# Shaping a minibinder to archaeal ribosomal protein eL30

A protein surface that mixes hydrocarbon, charged side chains and exposed backbone poses a problem of exchange: a partner must cover the nonpolar parts while compensating the polar groups for the water they lose. The surface here belongs to eL30, a protein of the archaeal large ribosomal subunit, and the partner is an 85-residue minibinder.

Target sequence: MDMDRALKIAMRTGKVLLGAKEAIKSIKRGQAKVVVVASNCPSWIKEKLEGVKVIEYDGLNTELGPACGKPFAVSVLTIVDPGESGLVKGKEG

Starting binder: MELRVEIEDGFDALEVYERLQGLVLRELPGARRRRSPGRIRARSPELEVELALEDERLRVRARLRGGSERARRAFEEMVAIVRAR

Backbone model:
Amino acid sequence: MDMDRALKIAMRTGKVLLGAKEAIKSIKRGQAKVVVVASNCPSWIKEKLEGVKVIEYDGLNTELGPACGKPFAVSVLTIVDPGESGLVKGKEG
Amino acid sequence: MELRVEIEDGFDALEVYERLQGLVLRELPGARRRRSPGRIRARSPELEVELALEDERLRVRARLRGGSERARRAFEEMVAIVRAR
């Protein structure tokens, strides 16, 4: 699956939260389905993403942001509702 | 006008750094950057920005000198990003 395309579909048709703080909050609320991290996400942040499936995006935070259609870097994002993207459907690499 | 802020919550610091980095790259594309991932120094005649993200802490310095609408909007956006935390 083209991850960039899937992320844009999730942004358009689903519910995606940006930022590590939002990820932690959504995990605690039981809303997080999958968390996506940039390849350069700091380890001290990744260590706190427990109890949720984590996918590593094959790119830096400066690439993940634009992949979601944002003009800024993103190290962590959370899929709450995958919409039509297929990001959570139980099969992933 | 000046913005001088230190953000000590590591999650907030990273998020604010990433938002400000995006803004600096968009508004100050010829800016000199340090090689280290957590550090940016950028300037134009109207706007100077320094970002330093170290030890889960972000220091932000910005100085608006000119009156161009673009520089003013960039500075105001920086203030808004910082104050949202």
């Amino acid at each position: 699956m083209d991850m960039d395309r899937a992320l844009k579909i999730a942004m358009r048709t689903g519910k995606v939260l940006l930022g590590a703080k939002e990820a932690i909050k959504s995990i605690k609320r039981g809303q997080a389905k999958v968390v996506v991290v940039a390849s350069n996400c700091p380890s001290w942040i990744k260590e706190k993403l427990e109890g949720v499936k984590v996918i590593e995006y094959d790119g830096l935070n400066t690439e993940l942001g634009p992949a979601c259609g944002k003009p800024f870097a993103v190290s962590v994002l959370t899929i709450v509702d995958p919409g039509e993207s297929g990001l959570v459907k139980g099969k992933e690499g | 006008m000046e913005l001088r802020v230190e953000i000590e919550d590591g999650f907030d610091a990273l998020e604010v750094y990433e938002r400000l980095q995006g803004l600096v790259l968009r508004e100050l594309p010829g800016a000199r950057r340090r090689r280290s991932p957590g550090r940016i120094r950028a300037r134009s005649p109207e706007l100077e920005v320094e970002l330093a993200l170290e030890d889960e802490r972000l220091r932000v310095r910005a100085r608006l000198r000119g009156g161009s609408e673009r520089a003013r909007r960039a500075f105001e956006e920086m203030v808004a990003i910082v104050r949202a935390r």

All structures and binding outcomes here are computed predictions, and none has been measured. Each variant is made from, and compared with, the best design so far, called the current lead.

## The binder's first helix

The starting design has no reliably modelled placement on the target, so its contacts cannot be assigned. The first variant, E15Y/Q21K, exchanges an acid for an aromatic ring and an amide for a cation in helix 1. With these installed, the binder is predicted to be inferior. Its placement stays uncertain, and the replacements cannot be judged separately.

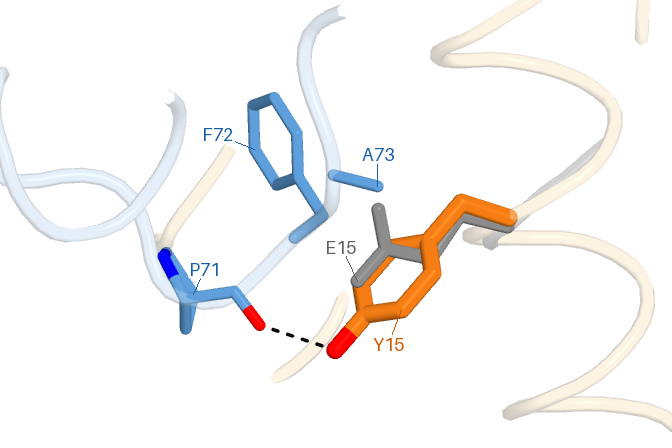
E15Y near target P71, F72 and A73, with the old binder laid onto the new pose, the old side chain gray, the new one orange and target residues blue. Dashes in these pictures mark polar contacts in a single prediction; some don't hold up in repeat predictions, and the text doesn't count them.

R19V puts a short, branched side chain in place of a long cation on the same helix. This is predicted to be a poorer binder than the current lead. No dependable contacts explain why, though valine's low helix propensity may contribute.

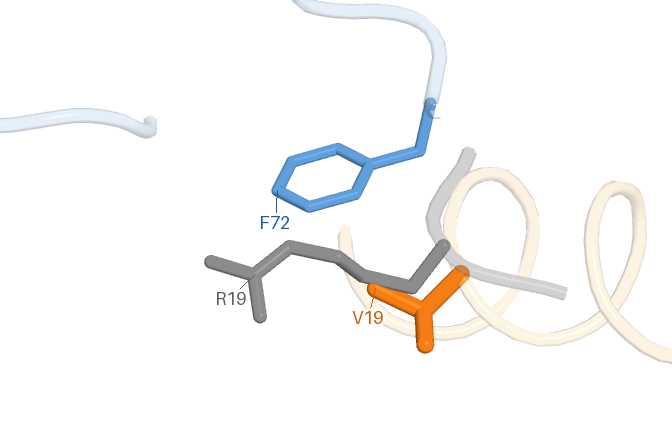
R19V beside target F72.

L14S/E18L/E56D makes helix position 14 polar and position 18 nonpolar, and shortens a loop acid. Modelling suggests that the binder loses affinity, again without a settled geometry to interpret.

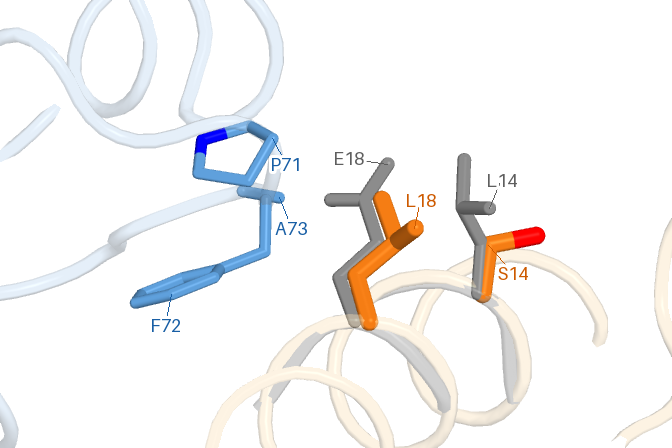
E18L and L14S with target P71, F72 and A73, the old binder laid onto the new pose.

Q21R introduces a guanidinium group on helix 1. The resulting binder is expected to be inferior. Neither variant with a cation here has helped, although the structures offer no reason.

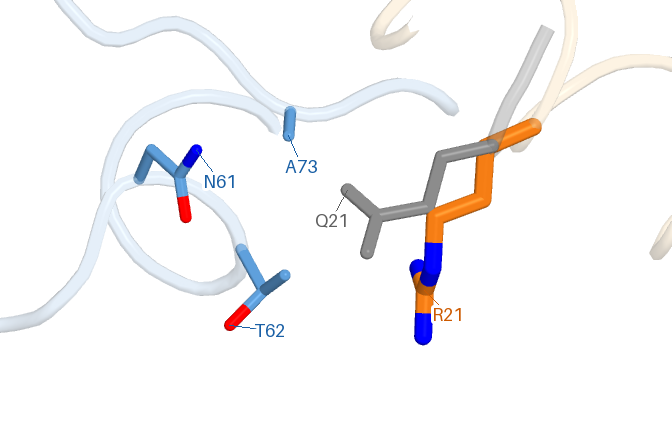
Q21R with target N61, T62 and A73.

F11V/D12N/E18I removes an aromatic ring and two acids from the helix. Its predicted binding is poorer than that of the current lead. Its placement is also unresolved, and the starting design stands.

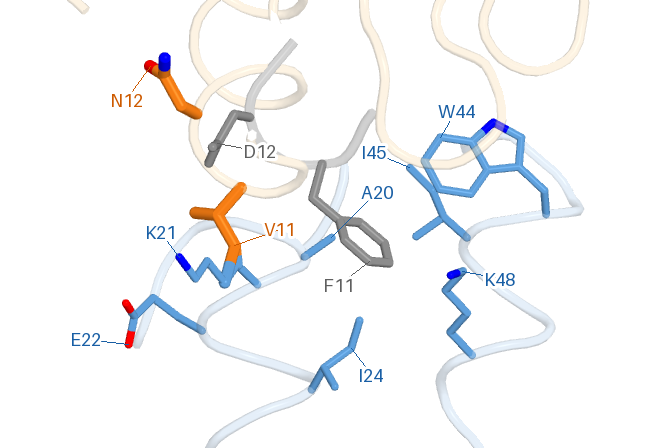
F11V and D12N with target A20, K21, I24, W44 and neighbors.

## Binder loop position 56 and target W44

E56R reverses the charge of a loop residue that has no assignable contacts. Modelling suggests a large gain in affinity, and the variant becomes the current lead. The complex now has a defined geometry, with binder R56 against target W44. A cation lying against an electron-rich indole is a favorable pairing, which plausibly explains the advantage over an acid.

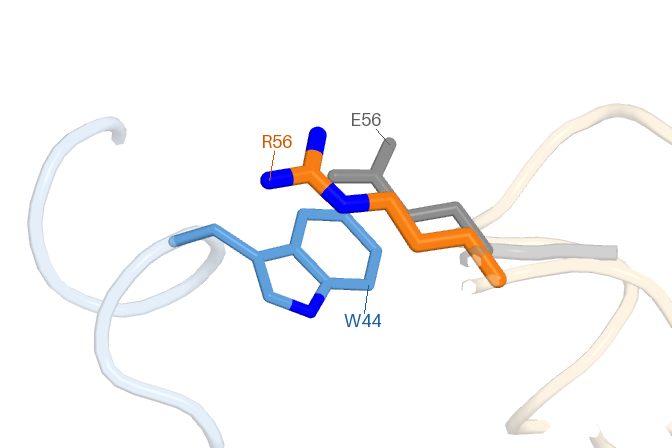
E56R beside target W44.

R56I offers target W44 a branched hydrocarbon in place of that arginine. With it installed, the binder is predicted to be far inferior. The defined placement disappears, suggesting that hydrophobicity cannot substitute for arginine's reach or charge.

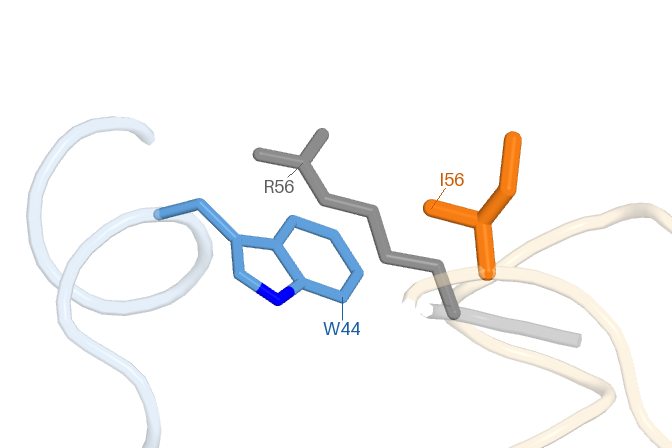
R56I beside target W44.

G10I/D12Q/R56L alters a helix glycine that grazes target W44, an aspartate that forms a salt bridge with target K21, and the loop arginine on W44. This is expected to be a much poorer binder than the current lead. No reliable complex emerges. Losing the arginine may be sufficient cause, but the other replacements could contribute.

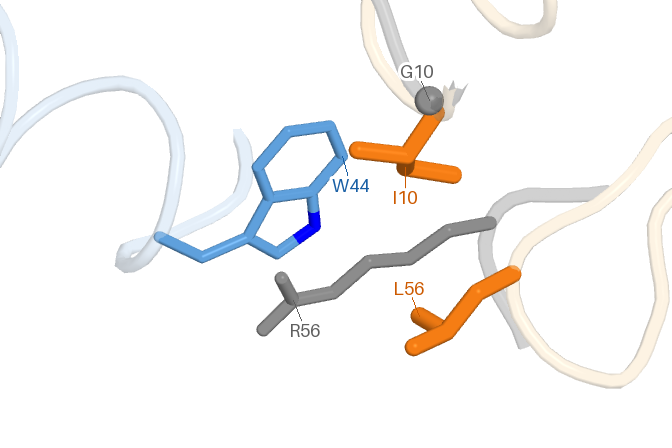
R56L and G10I near target W44, the variant laid onto the earlier design's pose.

## The nonpolar surface around target I24, P42 and I45

F11D replaces a helix 1 ring that rests against target A20, K21, I24, W44, I45 and K48. Modelling suggests a large loss of affinity. The binder no longer settles in place, probably because a carboxylate is costly to dehydrate among nonpolar side chains and lysine methylenes.

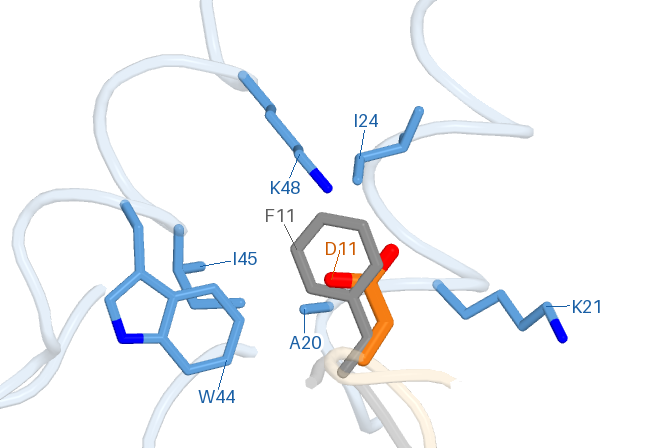
F11D among target A20, K21, I24, W44, I45 and K48.

L14K, a helical turn farther on, changes the leucine that lies against target P42. With lysine installed, the binder is expected to be far inferior. Its placement becomes uncertain, consistent with a proline ring that is better matched by hydrocarbon than by charge.

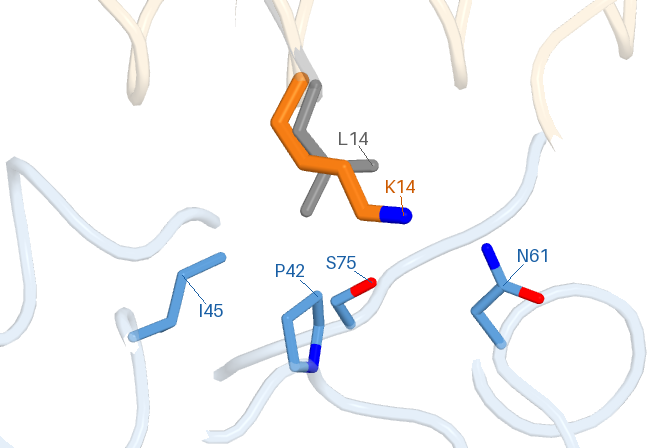
L14K with target P42, I45, N61 and S75.

## The polar groups around target A20, N61 and S75

E15D/R33M shortens a helix acid that only brushes target L18 and G19, and replaces a loop arginine with no persistent target contact. This is predicted to be a much better binder than the current lead, and both replacements are carried forward.

Binder D15 fits against target G19 and A20 and hydrogen-bonds to the backbone of A20 and K21. These residues begin a helix, where free backbone NH groups typically welcome a carboxylate. Binder L14 also gains contact with target I45, while binder D12 loses its salt bridge. M33 makes no lasting contact, so D15 is the likelier cause, though this variant does not isolate it.

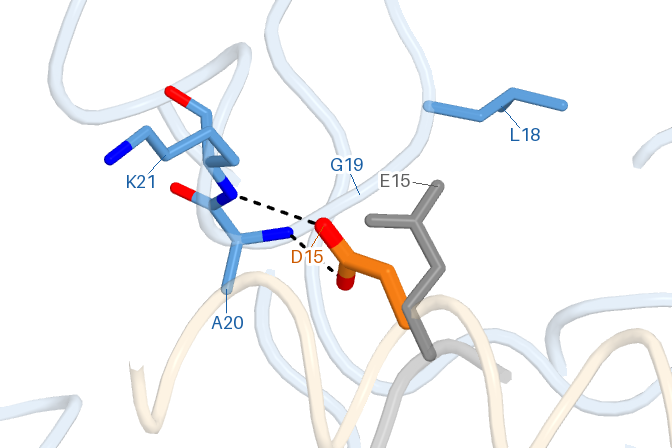
E15D with target L18, G19, A20 and K21.

E18D/L25R/G30H shortens another helix acid, which touches target A73 and V74 and hydrogen-bonds to N61 and to the side chain and backbone of S75. Binder L25 in the helix and G30 in a loop have no regular partners. Modelling suggests that the binder gains affinity, and this variant becomes the current lead.

Binder D18 keeps the glutamate's interactions and also nestles against target S75. R25 reaches target T62, while H30 stays unengaged. Elsewhere, binder L14 picks up target P42 and S75, and binder Q21 hydrogen-bonds to target N61, although binder F11 and R26 leave target W44 and P71, respectively. The shorter acid may let the helix sit closer, but the gain belongs to the replacements as a group.

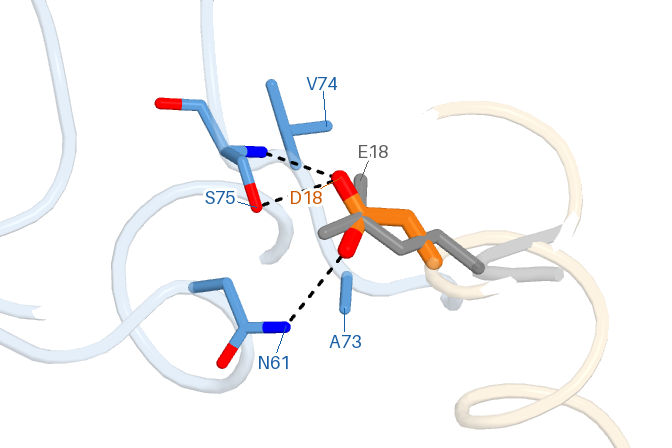
E18D with target N61, A73, V74 and S75.

Y17K replaces a helix tyrosine in glancing contact with target N61. With lysine installed, the binder is predicted to be inferior. K17 touches N61 just as lightly, so the contacts do not explain the difference.

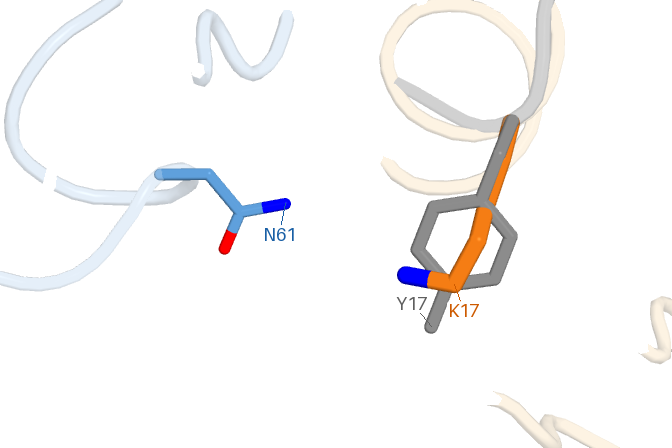
Y17K beside target N61.

D12E/D18W/R25N changes the acid resting on target K21, the acid bonded to target N61 and S75, and the arginine on target T62. The result is expected to be a far poorer binder than the current lead. Binder E12 still meets K21, but W18 lies against target N61 and A73 without the hydrogen bonds, and N25 has no stable partner.

The binder also shifts. Its D9, F11 and R26 gain contacts with target K21, W44 and P71, respectively, while its L14 leaves target S75 and its Q21 leaves N61 and T62. A bulky indole in a close polar site is a plausible cause, though not an isolated one.

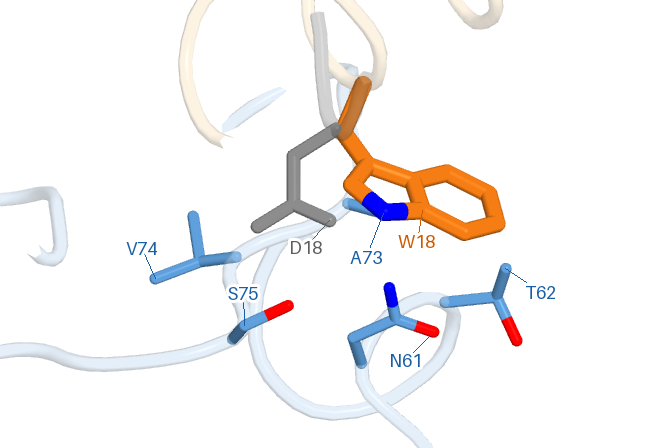
D18W with target N61, T62, A73, V74 and S75.

D18A/R19I/R35Y removes the same carboxylate, a helix arginine lying on target F72, and a loop arginine that touches target L60 and hydrogen-bonds through its backbone to target N40. Modelling suggests a large loss of affinity. No trustworthy placement remains. Alanine cannot supply the aspartate's hydrogen bonds, but either arginine may also matter.

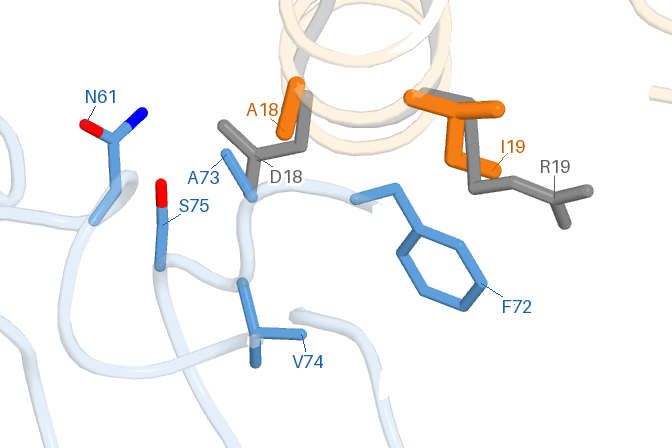
D18A and R19I with target N61, F72, A73, V74 and S75.

D15E restores a methylene to the acid bonded to the backbone of target A20 and K21. With glutamate installed, the binder is expected to be far inferior. E15 holds no consistent contact, and target K21 loses both its salt bridge with binder D9 and its contact with binder D12. Because charge is unchanged, this single replacement points to length: aspartate apparently places its carboxylate where the backbone can use it.

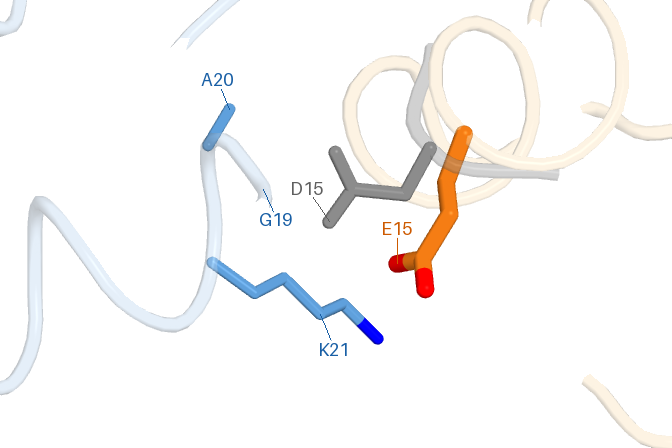
D15E with target G19, A20 and K21.

## The interface as a whole

The best design overall carries E15D/E18D/L25R/G30H/R33M/E56R. It has a confidently modelled interface and is predicted to bind far better than the starting design.

Final binder: MELRVEIEDGFDALDVYDRLQGLVRRELPHARMRRSPGRIRARSPELEVELALEDRRLRVRARLRGGSERARRAFEEMVAIVRAR

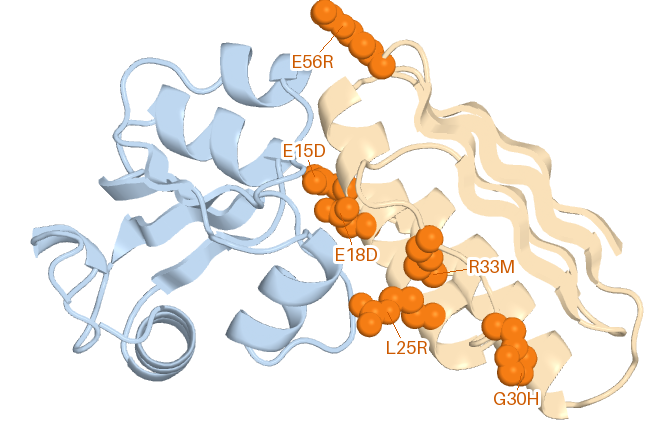
The final complex, with the target pale blue, the binder pale orange and side chains that differ from the start as orange spheres.

The predictions favor a binder helix that combines nonpolar side chains with short acids. Binder F11 covers the surface around target I24 and I45, and L14 covers target P42 and I45. Aspartate at binder position 15 engages the backbone of target A20 and K21, while aspartate at 18, supported only by combined replacements, bonds to target N61 and S75. Outside the helix, arginine is favored at position 56, against target W44. Binder D9, R19, Q21, R25 and R35 add contacts whose individual worth is less certain, and tyrosine is preferred to lysine at 17.

The predictions disfavor charge at binder positions 11 and 14, a longer acid at 15, loss of the carboxylate at 18, and acidic or aliphatic side chains at 56.